Client: The target is a YbhB/YbcL family Raf kinase inhibitor-like protein from Methanomicrobiales: MPKLTVKLDFEDFPEVYTCKGANRSPPIRVEGILPNIKSLAILATTSPEEGPAKVAWLLWNLPPVSLIPEGFPAGEEVESPLHAVQGTNDFGNIGYRGPCPKPGEGEAYLFRVYALDLDLALPPGATWEEMIRAMQGSLNQSGEVIAFATG

My starting design is a 92-residue minibinder: MKTLDELVREALRLIRKMSRKKKKDDRDFEELYRIFKKIRKGLRKTDRREYLRYLAKLKMAKFRLALFYDENGEELAEELVDFLIDVIEEPQ

This is the structural model for those sequences.
């Protein structure tokens, strides 16, 4: 299965994209999208120094673009900056939750992008488990990128 | 000598194999534990940022593995990934 190349413009989170700043979703660059792809989905996790990763952001039915713009607002369905349907993260919210490390600690934040050959018929507010189940059979490509935040 | 990336790929392949089996195979668990200890040894030699990078990749593995299982396969993959994390995080 061919991979996507997923890139960020940073390795260390600018404050604007974290809980200490505007909590704005960052731009995400995607290369290698095949012609048959109908939509993109994102699963983002935040990983503290100890303990399990938590899903911090999930969305689907993005158009298959090479630049996913910054600044997706909270909410179930959004039309700006691009159309997307958003799910419920592990913090109980629908929308992007940036890294939020404790003072003096580091946190790894991972964006995984999935390329699908169809749009998902998944209601907004779904959990990551539901999104993963809905993607089965339609996934053609994936890729990931990691950046870091310090408290 | 295997690199850390090679060991992680080997562990994930074995987890996938184990999750597909109808019966437990103790030899698979023994092999997985040996691989996990090697990963831990390798990770303890890396700097803090590389440690966190690899740990995040490993913690993401349950989501990658869940794409290939029925509804119940996710539980086993999660248990095996959690076991890996526990081995890595054991105090010395």
């Amino acid at each position: 299965m061919p991979k996507l190349t997923v890139k960020l413009d940073f390795e260390d989170f600018p404050e604007v994209y974290t809980c200490k700043g505007a909590n704005r979703s960052p731009p995400i660059r995607v290369e290698g999208i095949l012609p048959n792809i109908k939509s993109l989905a994102i699963l983002a996790t935040t990983s503290p120094e100890e303990g399990p990763a938590k899903v911090a952001w999930l969305l689907w039915n993005l158009p298959p673009v090479s630049l996913i713009p910054e600044g997706f607002p909270a909410g179930e369905e959004v039309e700006s900056p691009l159309h997307a349907v958003q799910g419920t993260n592990d913090f109980g919210n629908i929308g992007y939750r940036g890294p939020c490390p404790k003072p003096g600690e580091g946190e790894a934040y991972l964006f995984r992008v999935y390329a699908l050959d169809l749009d998902l018929a998944l209601p907004p507010g779904a959990t990551w488990e539901e999104m993963i189940r809905a993607m089965q059979g339609s996934l053609n490509q994936s890729g990931e990128v990691i950046a870091f935040a310090t408290g | 000598m295997k690199t850390l990336d090679e060991l992680v790929r080997e562990a994930l392949r074995l987890i996938r194999k184990m999750s597909r089996k109808k019966k437990k195979d103790d030899r698979d668990f023994e092999e997985l534990y040996r691989i996990f200890k090697k990963i831990r040894k390798g990770l303890r030699k890396t700097d803090r940022r590389e440690y966190l990078r690899y740990l995040a990749k490993l913690k993401m593995a349950k989501f990658r593995l869940a794409l290939f299982y029925d509804e119940n396969g996710e539980e086993l993959a999660e248990e095996l990934v959690d076991f890996l994390i526990d081995v890595i995080e054991e105090p010395q």

Where do they meet?

Consultant: The binder's third helix lies across target strands bearing L43, T45, V55, L110, R112, Y114, E144, I146 and F148. The target's acidic E11, D12 and E49 sit toward one end, and its W128, I132 and R133 toward the other. Every structure and outcome here is computed, with no experimental check.

Client: Binder A56, in that helix, grazes target S47, A108, L110 and I146. Is A56Q favourable for binding?

Consultant: Unfavourable, by prediction. No reliable pose emerges, probably because glutamine is too large for that space.

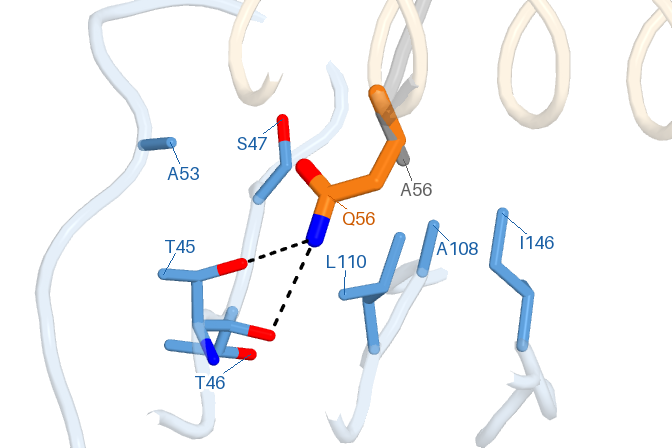
A56Q near target S47, A108, L110 and I146, with the old side chain gray, the new one orange and target residues blue. Only one of the repeated predictions is pictured each time, with dashes for its possible hydrogen bonds; the text goes by what most predictions agree on, which may be fewer bonds.

Client: Binder L52 rests on target E49 and G106, and binder E71 on target R133. How would you categorise L52R with E71V?

Consultant: Affinity-reducing in the model. The arginine leaves E49 for target F148 and the backbone of E107, while the valine only brushes R133. Losing an acid beside R133 may hurt, but either replacement could be responsible.

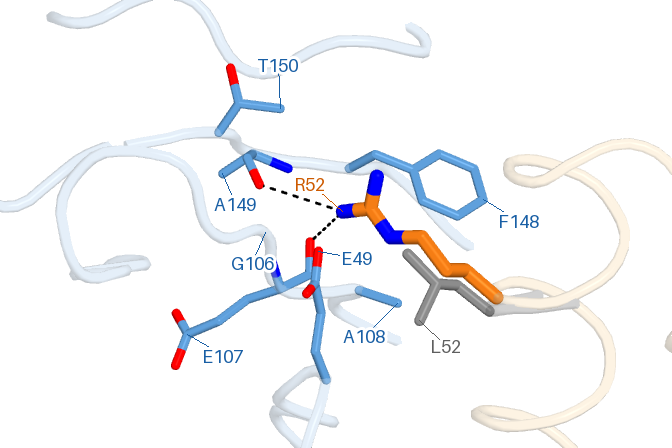
L52R with target E49, G106, E107 and F148.

Client: Binder K59 hydrogen-bonds to the backbone of target P48 and G51 and lies against A53. Any benefit from K59E?

Consultant: No predicted benefit, no harm. Glutamate keeps only the A53 contact, and binder R64 loses its salt bridge to target E144. The lysine's charge and hydrogen bonds seem dispensable.

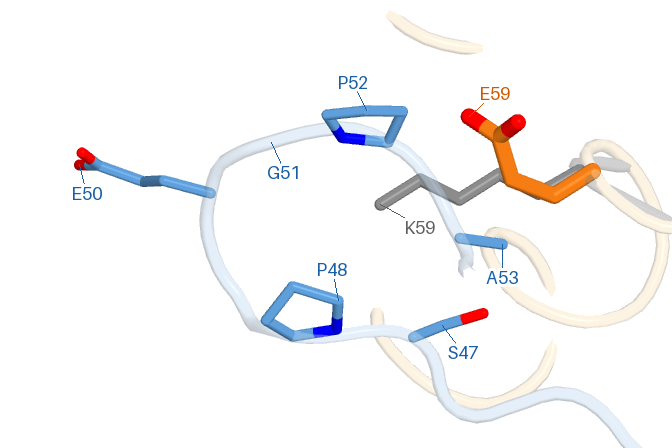
K59E beside target P48, G51 and A53.

Client: Does K59I, replacing that same lysine, disrupt association?

Consultant: Yes, modelled association suffers. Isoleucine also keeps only A53, and binder Y69 loses a backbone hydrogen bond to target Q136. Since glutamate is tolerated, this loop may prefer a flexible, polar neighbour to a branched, greasy one.

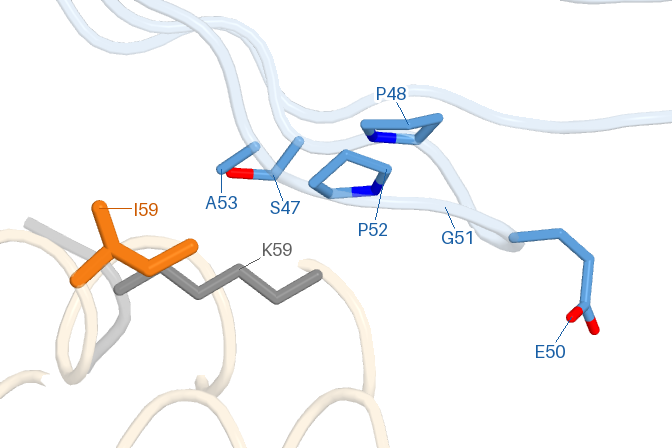
K59I beside target P48, G51 and A53.

Client: Back at the lightly touching binder A56, does A56G gain or lose affinity?

Consultant: Neither; predicted affinity is conserved. Glycine still skims target S47 and A108, and nearby contacts reshuffle. Together with the glutamine result, this suggests that smallness is what matters.

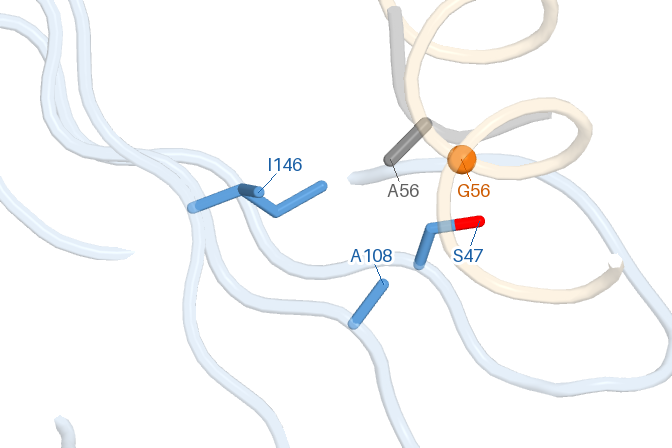
A56G with target S47, A108 and I146.

Client: Binder R49 forms a salt bridge with target D12 and leans on F148. Any penalty from R49N?

Consultant: Yes, a large predicted penalty, and the binder cannot be placed with confidence. Asparagine presumably lacks the charge and reach to serve both partners.

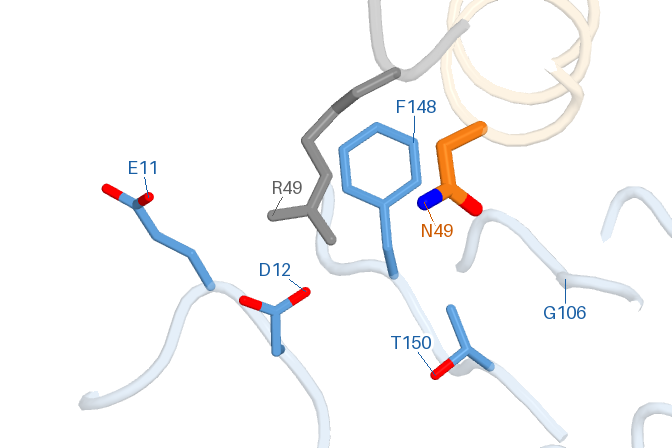
R49N near target E11, D12 and F148.

Client: Binder E74, in the fourth helix, grazes target W128 and E129. Is E74Y favourable when paired with K59I at the P48 loop?

Consultant: It looks unfavourable, with no trustworthy pose. K59I already hurts alone, so all I can infer is that tyrosine fails to rescue it.

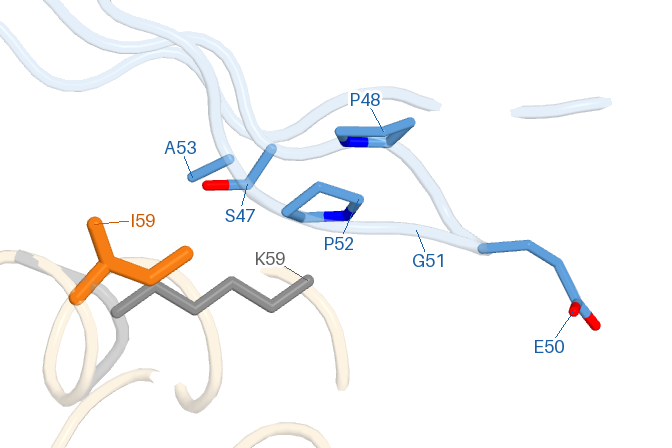
K59I from this pair, near target P48, G51 and A53.

Client: How would you categorise R49T, at the D12 salt bridge, plus K62E, where the binder's lysine just reaches target W128?

Consultant: Strongly affinity-reducing, as computed, and the placement becomes uncertain. Losing the arginine is the likely cause, though K62E may contribute.

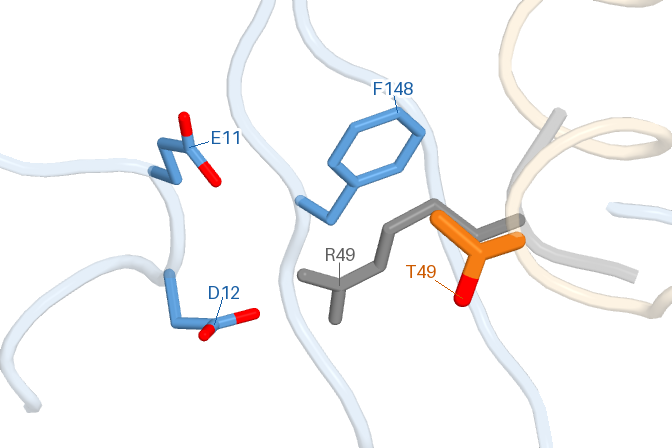
R49T with target E11, D12 and F148.

Client: Binder F63 nestles against target L43, T45, V55 and W128, and binder A66 has a backbone hydrogen bond to target Q136. Any benefit from F63V with A66F?

Consultant: None; the pair is a predicted liability and yields no dependable pose. Valine may underfill the hydrophobic patch, or the new ring may crowd the target helix.

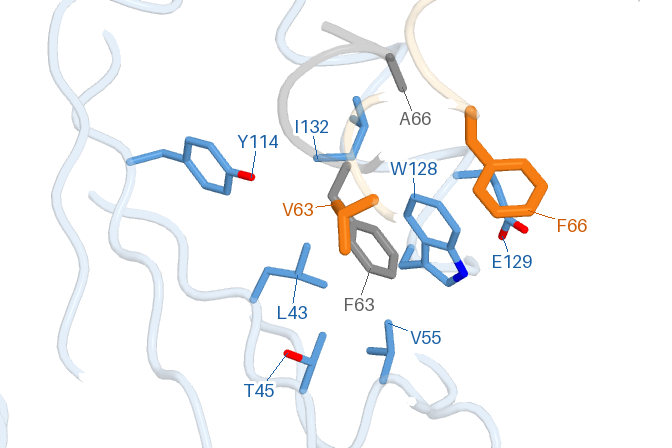
F63V and A66F among target L43, T45, V55, W128 and I132.

Client: Does F63K on that patch, with E74R near target W128 and E129, disrupt association?

Consultant: No, predicted association is about unchanged. Lysine still contacts target T45, V55 and W128, perhaps because its long hydrocarbon stem substitutes for the ring. The new arginine sits near the like charge of target R133, with no evident net cost.

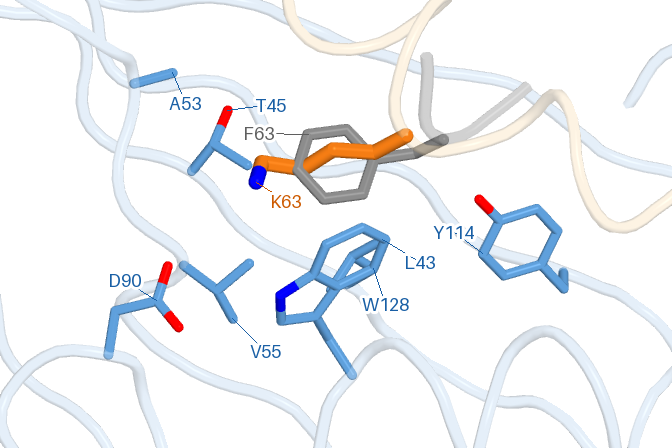
F63K among target L43, T45, V55 and W128.

Client: Binder L67 contacts target Y114, I132, M135 and L139. With L67A, plus F63H on the neighbouring patch, is affinity gained or lost?

Consultant: The variant is expected to lose affinity. Alanine retains only I132, histidine only L43 and W128, and binder A66 loses its bond to target Q136. Thinner hydrophobic packing is a plausible cause.

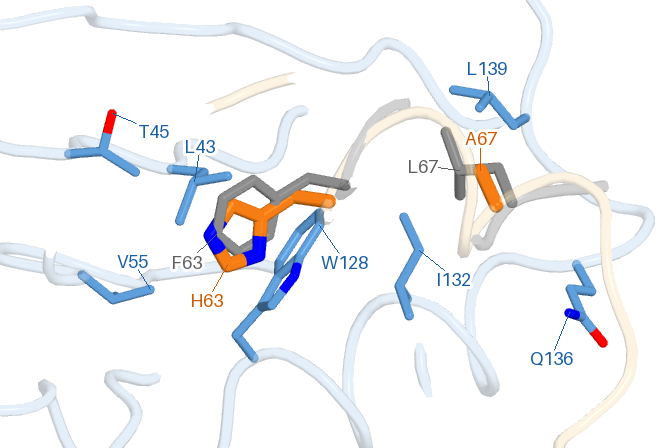
F63H and L67A with target L43, W128, I132 and L139.

Client: Any penalty from R49I, replacing the arginine that meets target D12 and F148?

Consultant: Yes, a heavy one in the model, with no convincing pose. Isoleucine could in principle pack against F148, so hydrophobicity alone seems insufficient. All the replacements here point to a long, positive side chain.

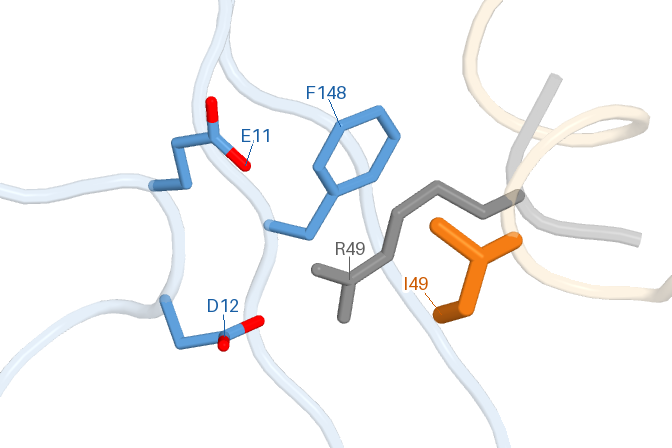
R49I near target E11, D12 and F148.

Client: Is A66P with L67I favourable, at the binder positions touching target Q136 and the Y114–I132 patch?

Consultant: Favourable, by prediction, making this the best design so far. Neither new residue holds a steady target contact, though binder K59 picks up target P52. Proline might reshape the end of the helix, but the contacts don't explain the gain.

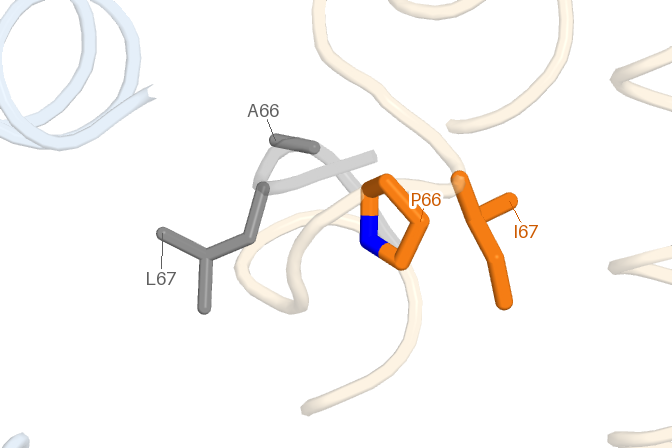
A66P and L67I, with the old binder laid onto the new pose and no target residue close enough to draw.

Client: With those carried forward, binder R48 has a salt bridge to target E49, bonds to the G104 backbone and touches E105. Binder L55 brushes target S47 and E49. How would you categorise R48S with L55H?

Consultant: Affinity-reducing, as modelled. Serine makes no lasting contact, histidine only skims E49, and binder R49 loses a salt bridge to target E11. Weaker pairing with the acidic loops probably matters, though the two replacements can't be separated.

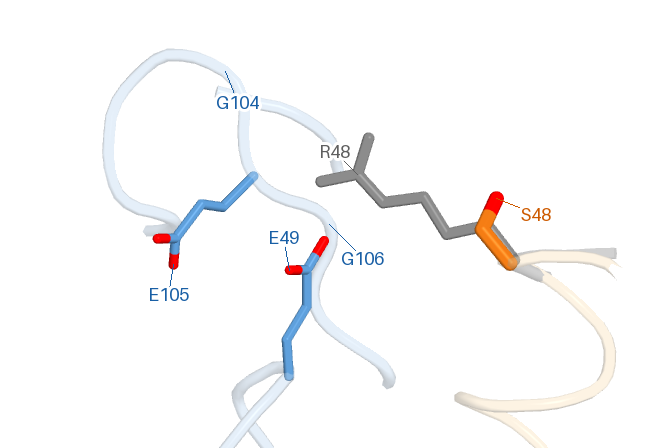
R48S with target E49, G104 and E105.

Client: Any benefit from R48Y at those acidic loops, together with F63L on the target's W128 patch?

Consultant: None; it is a major predicted liability, without a credible pose. Losing the charge at 48 again is suspicious, but leucine may also fit poorly.

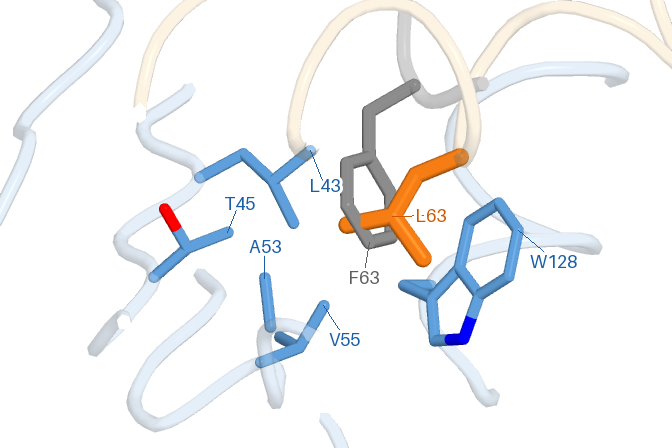
F63L among target L43, T45, V55 and W128.

Client: Binder R64 forms a salt bridge with target E144 while pressing against the positive R112. Does R64E disrupt association?

Consultant: No, association is predicted to improve, and this becomes the best design so far. Glutamate forms a salt bridge with target R112 and a hydrogen bond to Y114, packing against both. Turning repulsion into attraction probably outweighs losing E144.

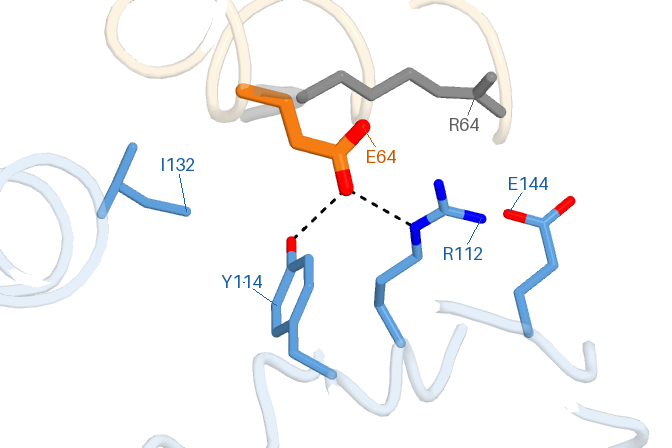
R64E with target R112, Y114 and E144.

Client: Keeping that too, consider binder V81 and D86, in the fourth helix, with no steady target contact. Does V81I with D86S gain or lose affinity?

Consultant: It gains predicted affinity and is kept. Neither new residue engages the target, but binder E74 no longer sits near the like charge of target E129. The effect may be indirect, and neither replacement can take sole credit.

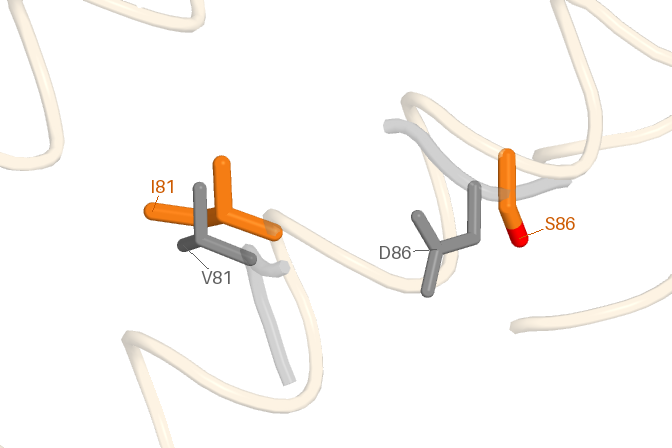
V81I and D86S, with no target residue near enough to draw.

Client: Which design is best overall?

Consultant: The one carrying R64E, A66P, L67I, V81I and D86S: MKTLDELVREALRLIRKMSRKKKKDDRDFEELYRIFKKIRKGLRKTDRREYLRYLAKLKMAKFELPIFYDENGEELAEELIDFLISVIEEPQ

It is predicted to bind far better than the start, with a confidently modelled interface. Here binder P66 and I67 both rest on target I132, and binder E74 forms a salt bridge with target R133.

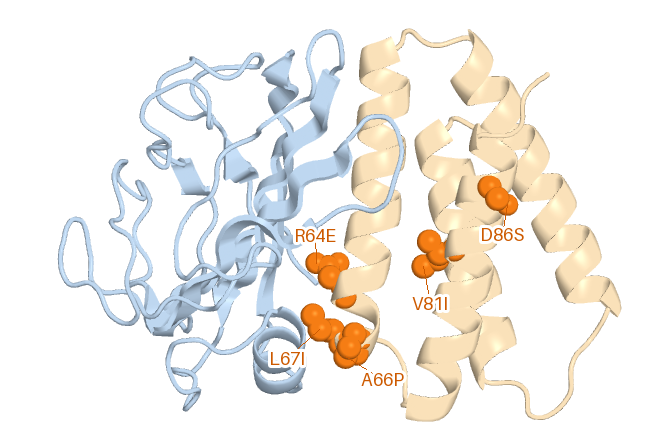
The final complex, with the target pale blue, the binder pale orange and side chains that differ from the start as orange spheres.

Client: So what does this target want?

Consultant: The predictions favour arginine at binder 49 for target D12 and F148, probably another at 48 for E49, and glutamate at 64 for R112 and Y114. Between them, they favour a tiny residue at binder 56 and a flexible, polar one at 59.

Binder M60 and F63 cover the hydrophobic strand surface, although lysine at 63 is tolerated alongside E74R. Proline at 66 with isoleucine at 67 suits the end near target I132. The predictions argue against uncharged replacements at 49, bulk at 56, isoleucine at 59, a positive charge facing target R112 and, less certainly, shorter side chains at 63 and 67.